Minibinder variants against a HicB-like antitoxin domain protein

The target was the HicB-like antitoxin of toxin-antitoxin system domain-containing protein from Faecalibaculum.

Target sequence: MTYQYPAAVFETEDGWTAVFPDLDGLTVSAATMEGLMEACREDMQAFLFAQKAQGAPLPQASGDITAQDVIRRYSLPYASGNMEEITVEA

Starting binder sequence: SQERRELRAAAEEIRSAANELVEEMKQLARKYGVEKLAIPYADLRKQVNAIFRAVDQASVMPPKEERRVLRQARRDLRKARRDMKRGVKRALSQ

Co-folded model of the target and the binder:
């Protein structure tokens, strides 16, 4: 099955950070954008497996959320970011 | 300033260590089964996510407050490592 969730992506002085608003604020960091995207897929897949193993319902993906919405929700120190859709098979 | 550079380096060390801990957990989950280790994995992600948020928010604090938050984050990371090892051991004993 294919799963897709949005992540807000931010460039930092030391690399990149992503925050998933629908996955309990799952936060991923990496030194490069390529590494960030791979880490996002791996961590998202692991999160989803843990939800299934606990018998918890999978979260509903947000359709219209912006990076500014994520910044406000988590009081993040970034001025702006980009939304990325992360897709995995599980 | 030199103080700001030192605090930035400390924050990065904490982020790097937290990422390594998550990678260790993911390697264990691949080895023994994600379903078997789901609970300790979920617990670790919650702890690490809280650490990341604290470190990120500390970056805009005055240096004295940032230093205090980073010291707490280091303690939280050590606790997360201990809890992960305990949770994995418990899960594998069942």
């Amino acid at each position: 099955m294919t799963y897709q969730y949005p992540a807000a992506v931010f460039e930092t002085e030391d690399g990149w950070t992503a925050v998933f608003p629908d996955l309990d604020g799952l936060t991923v960091s990496a030194a490069t954008m390529e590494g960030l995207m791979e880490a996002c897929r791996e961590d998202m897949q692991a999160f989803l497996f843990a939800q299934k193993a606990q018998g918890a319902p999978l979260p509903q993906a947000s359709g219209d959320i912006t990076a500014q919405d994520v910044i406000r929700r988590y009081s993040l120190p970034y001025a702006s970011g980009n939304m990325e859709e992360i897709t995995v098979e599980a | 300033s030199q103080e700001r550079r030192e605090l930035r380096a400390a924050a990065e060390e904490i982020r790097s260590a937290a990422n390594e801990l998550v990678e260790e957990m993911k390697q264990l989950a691949r080895k023994y089964g994600v379903e078997k280790l789901a609970i300790p994995y979920a617990d670790l992600r919650k702890q690490v996510n809280a650490i990341f948020r604290a470190v990120d928010q500390a970056s805009v604090m005055p240096p004295k407050e940032e230093r205090r938050v980073l010291r707490q984050a280091r303690r939280d990371l050590r606790k997360a490592r201990r809890d992960m090892k305990r949770g994995v051991k418990r899960a594998l004993s069942q």

All structures and binding outcomes described here were computed, not measured.

The first mutant changed binder glutamate 35 to serine and arginine 53 to threonine. Glu35 had no stable partner, and Arg53 grazed target Gly25 and Tyr74. The predicted change in binding was a decrease, and the starting design remained the running best. The mutant could not be placed reliably on the target, so its contacts offered no explanation.

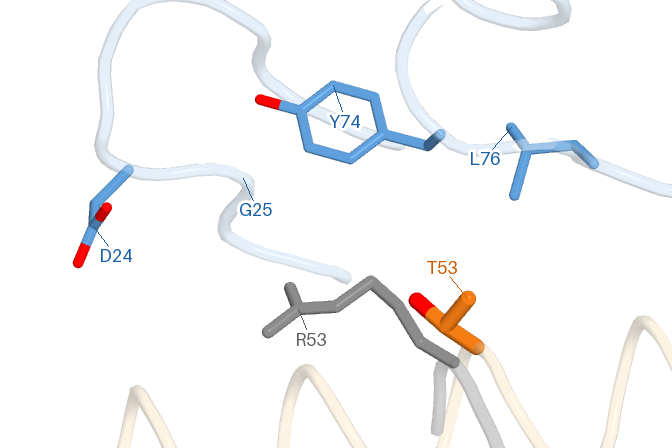
Binder arginine 53 (gray, old) to threonine (orange, new), with target Asp24, Gly25, Tyr74 and Leu76 (blue). Here and below, any dashes link polar atoms that lie close in one sampled model; some don't hold up in repeat predictions, and the text doesn't count them.

Binder glutamate 12, which lay against target Asp14, was mutated to lysine. The mutation greatly boosted predicted affinity and was carried forward. Lys12 only brushed Asp14, while binder Tyr41, Arg53 and Val60 gained packing against target Ala50, Tyr74 and Pro77, respectively. The benefit probably came from relieving repulsion between two acidic side chains.

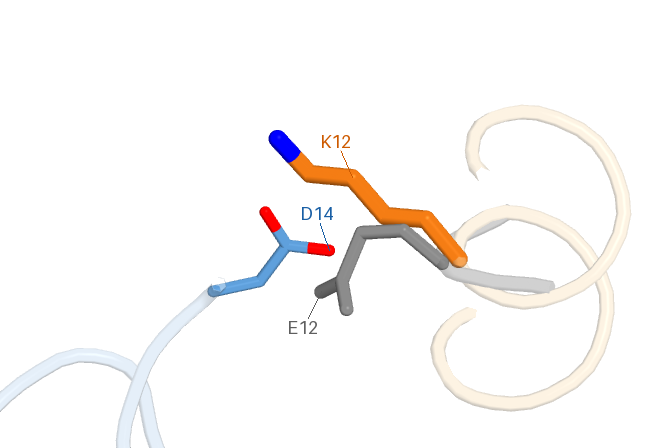
Binder glutamate 12 to lysine, with target Asp14.

Binder arginine 53, now resting on target Tyr74, was mutated to lysine. The result was likely a much poorer binder than the running best. Lys53 made no lasting contact, and binder Arg45 lost its hydrogen bond to the backbone of target Thr27. Because lysine kept the charge, the position seemed to depend on arginine's reach or its flat guanidinium group.

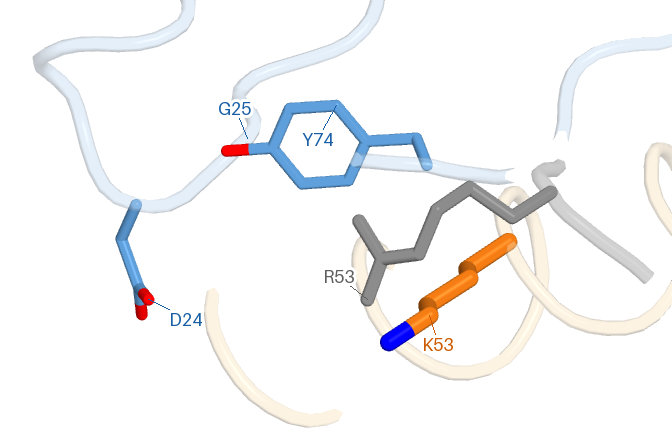
Binder arginine 53 to lysine, with target Asp24, Gly25 and Tyr74.

Binder alanine 38, which sat against target Ala50, was mutated to methionine. Placed in the running best, the mutation appeared unfavorable to modelled binding. Met38 spread over Phe49, Ala50 and Ala53 of a target helix, but binder Tyr41 lost contact with Ala50. The longer side chain may have disturbed the close fit between the helices.

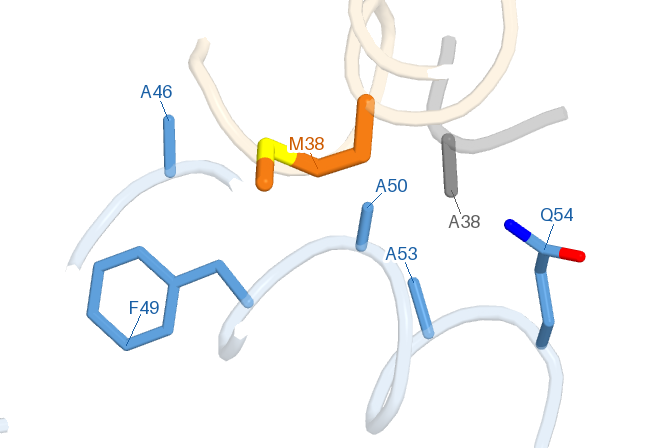
Binder alanine 38 to methionine, with target Phe49, Ala50 and Ala53.

Binder asparagine 49, which touched target Leu26 and hydrogen-bonded to the Thr27 backbone, was mutated to serine. With this applied, binding was predicted to be maintained, and the running best was unchanged. Ser49 preserved both interactions and also packed against Thr27, suggesting that a smaller polar residue sufficed beside this target strand.

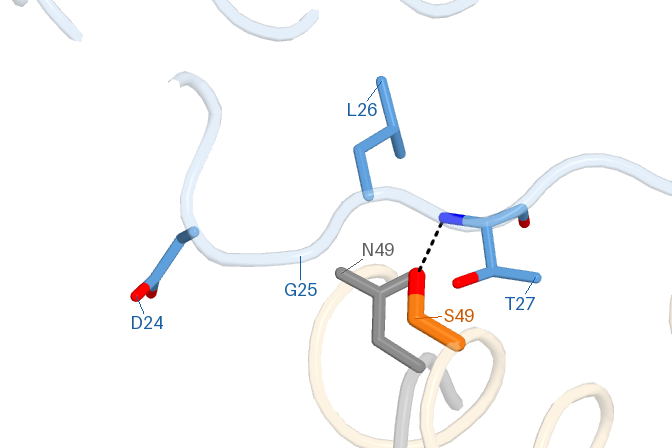
Binder asparagine 49 to serine, with target Leu26 and Thr27.

A double mutant changed binder alanine 38 to leucine and aspartate 56 to glycine. Ala38 had contacted target Ala50, and Asp56 had hydrogen-bonded to target Tyr78. The computed change in binding was a large decrease. Leu38 made the same contacts as methionine, binder Tyr41 again left Ala50, and Gly56 merely skimmed target Pro77. Crowding, the lost hydrogen bond and glycine's low helix propensity could each have contributed.

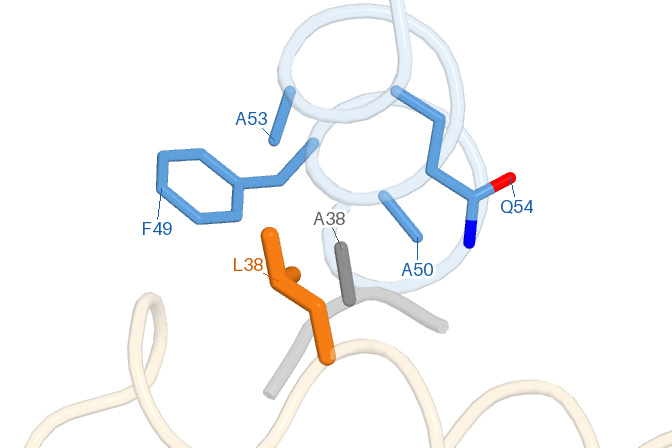
Binder alanine 38 to leucine, with target Phe49, Ala50 and Ala53.

Binder alanine 42, in marginal contact with target Gln54, was mutated to leucine. The mutation strongly raised predicted affinity and entered the running best. Leu42 nestled against target Phe47 and Ala50, and binder Lys26, Ala38 and Asn49 gained packing with target Ala46, Gln54 and Thr27, respectively. Leucine probably covered a hydrophobic patch that alanine was too short to reach.

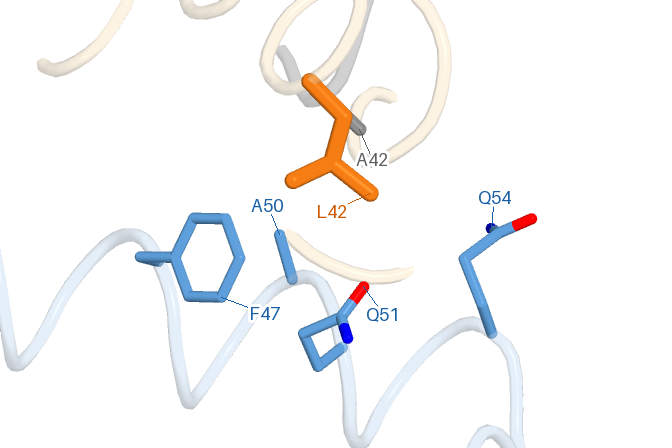
Binder alanine 42 to leucine, with target Phe47, Ala50 and Gln54.

The next mutant changed binder arginine 8 to methionine and asparagine 19 to threonine. Arg8 had formed salt bridges with target Glu13 and Asp14, and Asn19 had hydrogen-bonded to the backbone of target Ser29. Predicted binding was on par with the running best, which was retained. Met8 kept only packing against Glu13, and Thr19 had no consistent partner, so these polar interactions apparently contributed little.

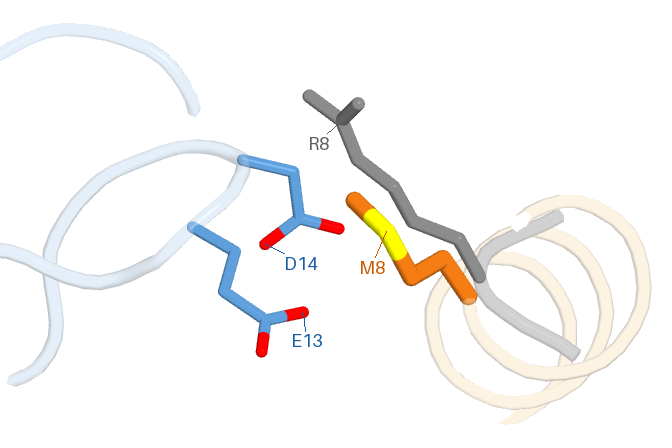
Binder arginine 8 to methionine, with target Glu13 and Asp14.

Binder leucine 42 to serine was combined with asparagine 49 to tyrosine. Leu42 had covered target Phe47 and Ala50, while Asn49 had engaged target Leu26 and Thr27. In the running best, the pair seemed highly unfavorable to predicted binding. The binder shifted on the target, Ser42 made only glancing contacts, and Tyr49 lay against Thr27 without the backbone hydrogen bond. Either mutation could have been responsible.

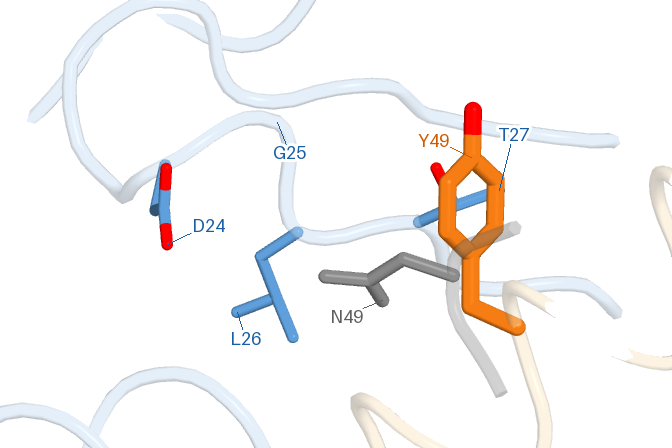
Binder asparagine 49 to tyrosine, with target Gly25, Leu26 and Thr27.

Binder phenylalanine 52, which lay across target Thr27 and Ser29, was mutated to arginine. With this applied, binding was expected to be greatly reduced. Arg52 retained only Thr27, and binder Asn19 lost its hydrogen bond to Ser29. An aromatic ring probably covered this face of the strand better than a flexible, charged chain.

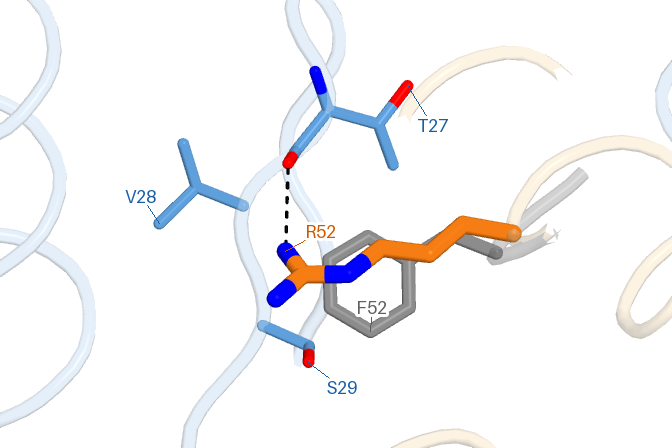
Binder phenylalanine 52 to arginine, with target Thr27, Val28 and Ser29.

Binder asparagine 49 to tyrosine was then tested alone, replacing the residue that touched target Leu26 and hydrogen-bonded to Thr27. The predicted change in binding was a large decrease. Tyr49 reached target Gly25, Thr27 and Tyr74 but gave up the backbone hydrogen bond. Tyrosine was thus costly even with binder Leu42 intact, probably because its ring was too large for a site suited to short polar residues.

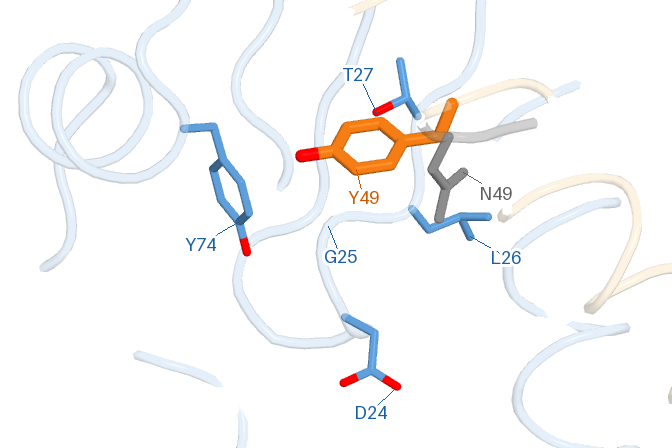
Binder asparagine 49 to tyrosine, with target Gly25, Thr27 and Tyr74.

Another mutant changed binder lysine 26 to arginine and asparagine 49 to threonine. Lys26 had formed salt bridges with target Glu42 and Asp43 and touched Ala46, while Asn49 had contacted target Leu26 and Thr27. The mutations boosted predicted affinity, and both were carried forward. Arg26 kept the Asp43 bridge and leaned on target Ala39 and Glu42, and Thr49 kept the hydrogen bond to the Thr27 backbone. Binder Lys12 and Arg30 gained salt bridges to target Asp14 and Glu42, respectively. Better charge pairing may have helped, although neither mutation was isolated.

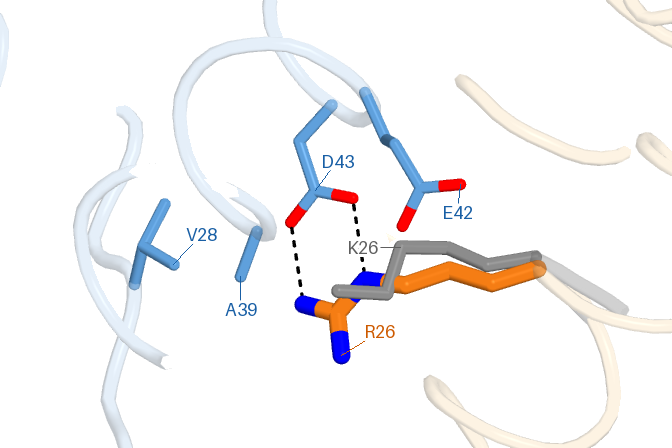
Binder lysine 26 to arginine, with the old binder overlaid on the new pose beside target Ala39, Glu42 and Asp43.

Binder arginine 45 was mutated to valine. It had touched target Leu26, hydrogen-bonded to the Thr27 backbone and formed a salt bridge with Asp43. The mutant was predicted to bind about as well as the running best and was not adopted. Val45 kept only the Leu26 contact, while binder Tyr41 gained a hydrogen bond to the Asp43 backbone. Arginine's polar interactions were apparently dispensable or compensated.

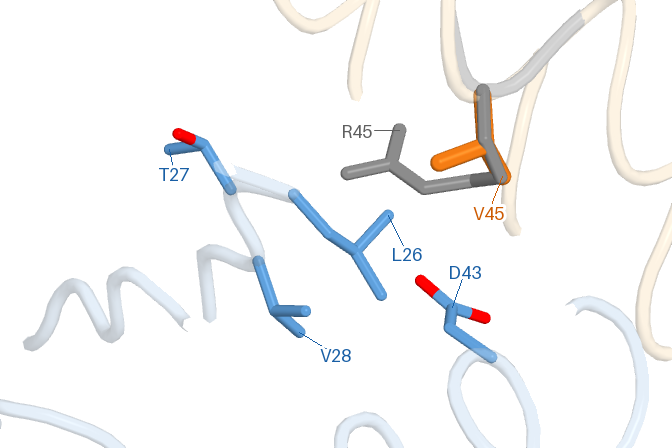
Binder arginine 45 to valine, with target Leu26, Thr27 and Asp43.

Binder aspartate 56, which rested on target Pro77, was mutated to glutamate. The mutation seemed inconsequential for modelled binding and was not kept. Glu56 stayed on Pro77 and added a hydrogen bond to target Tyr78. That bond to a loop may have offered little advantage over bonding to water.

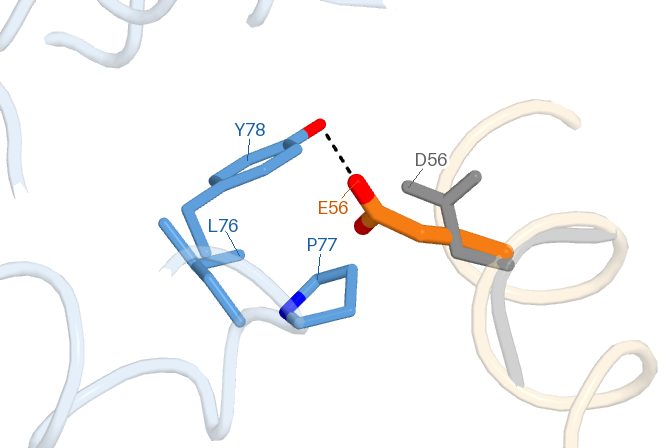
Binder aspartate 56 to glutamate, with target Leu76, Pro77 and Tyr78.

Binder isoleucine 39, in contact with target Ala53 and Gln54, was mutated to leucine. With this applied, predicted binding was maintained, and the running best stood. Leu39 touched target Ala50 and Gln54, suggesting that the two similarly sized hydrophobic residues served equally well.

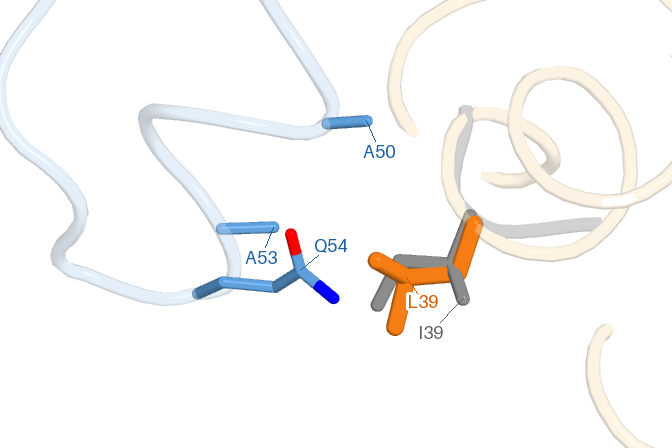
Binder isoleucine 39 to leucine, with target Ala50, Ala53 and Gln54.

Binder glutamate 35, which by now lay against target Phe49, was mutated to valine. Essentially no change in binding was predicted, and glutamate was retained. Val35 also contacted Phe49, so this interaction probably required only side-chain carbon atoms and no charge.

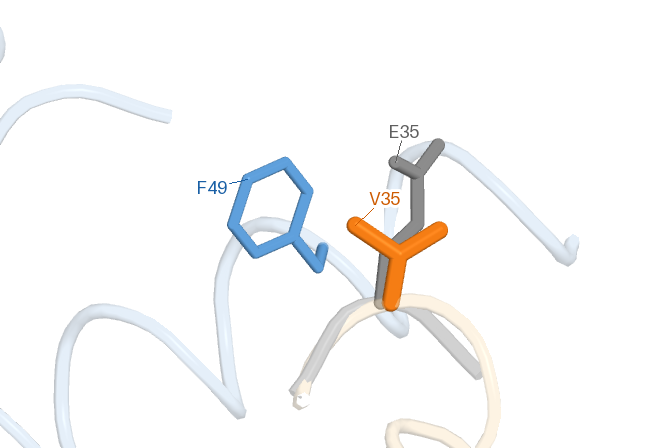
Binder glutamate 35 to valine, with target Phe49.

Binder lysine 12 to tyrosine was combined with glutamate 35 to valine. Lys12 had formed a salt bridge with target Asp14, and Glu35 had touched target Phe49. The mutations spared predicted affinity and were not adopted. Both new residues packed against the same partners, and binder Arg15 took over the bridge to Asp14. As valine alone had been neutral, position 12 apparently did not need a positive charge.

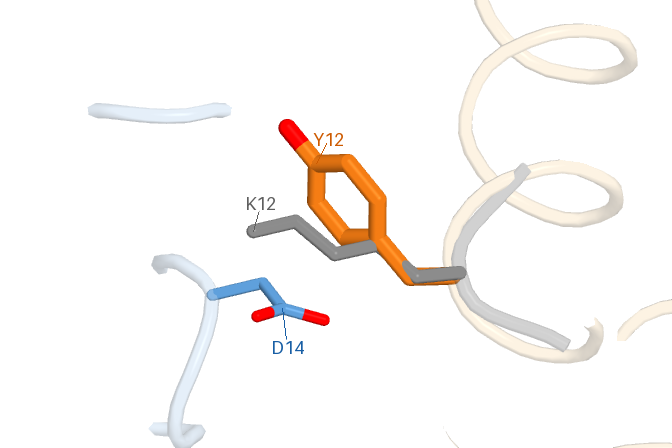
Binder lysine 12 to tyrosine, with target Asp14.

A further mutant changed binder arginine 30 to threonine and arginine 53 to methionine. Arg30 had paired with target Glu42, while Arg53 had hydrogen-bonded to target Thr27 and the Gly25 backbone and touched Leu76. The mutant was predicted to be a much poorer binder than the running best. Thr30 had no persistent contact, and Met53 lay against target Gly25 and Tyr74 without hydrogen bonds. The lost polar interactions were a plausible cause, but the two mutations' effects could not be separated.

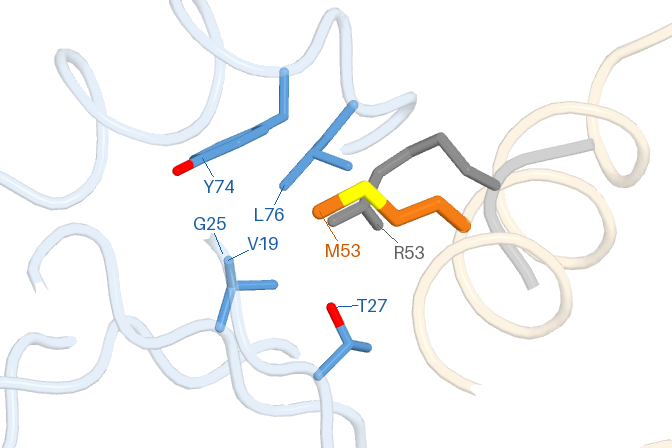
Binder arginine 53 to methionine, with target Gly25, Thr27, Tyr74 and Leu76.

The best design overall carried glutamate 12 to lysine, lysine 26 to arginine, alanine 42 to leucine and asparagine 49 to threonine. Its interface was modelled with confidence, and its predicted binding ranked far above that of the start.

Final binder sequence: SQERRELRAAAKEIRSAANELVEEMRQLARKYGVEKLAIPYLDLRKQVTAIFRAVDQASVMPPKEERRVLRQARRDLRKARRDMKRGVKRALSQ

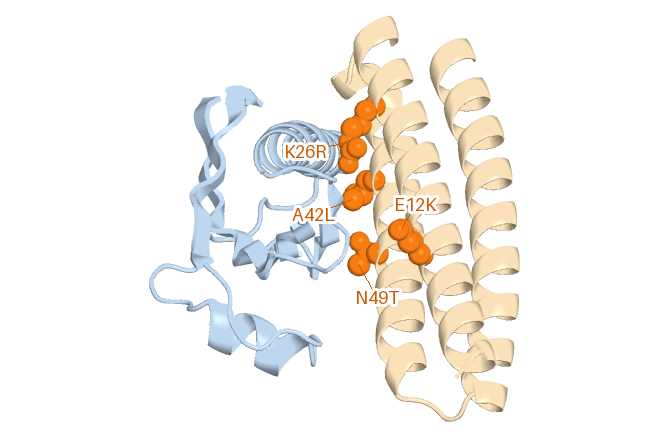
The final complex, with the target pale blue, the binder pale orange and side chains that differ from the start as orange spheres.

The predictions favored an interface carried mainly by the binder's second helix. Facing the target helix, they preferred leucine at binder position 42, covering target Phe47 and Ala50, and a small alanine at binder position 38. Along the target strand around Thr27, they preferred a short hydrogen-bonding residue at binder position 49, phenylalanine at 52 and arginine at 53. On the binder's first helix, they favored a non-acidic residue at 12, and the best design set arginines 26 and 30 against target Asp43 and Glu42, although neither position was varied alone. Binder positions 8, 19, 35, 39, 45 and 56 each tolerated a substitution.

The predictions argued against negative charge at binder position 12, bulk at 38, tyrosine at 49, arginine at 52 and even a conservative lysine at 53. Additional contacts did not by themselves improve predicted binding, which appeared to depend more on matching each side chain's size and chemistry to its site.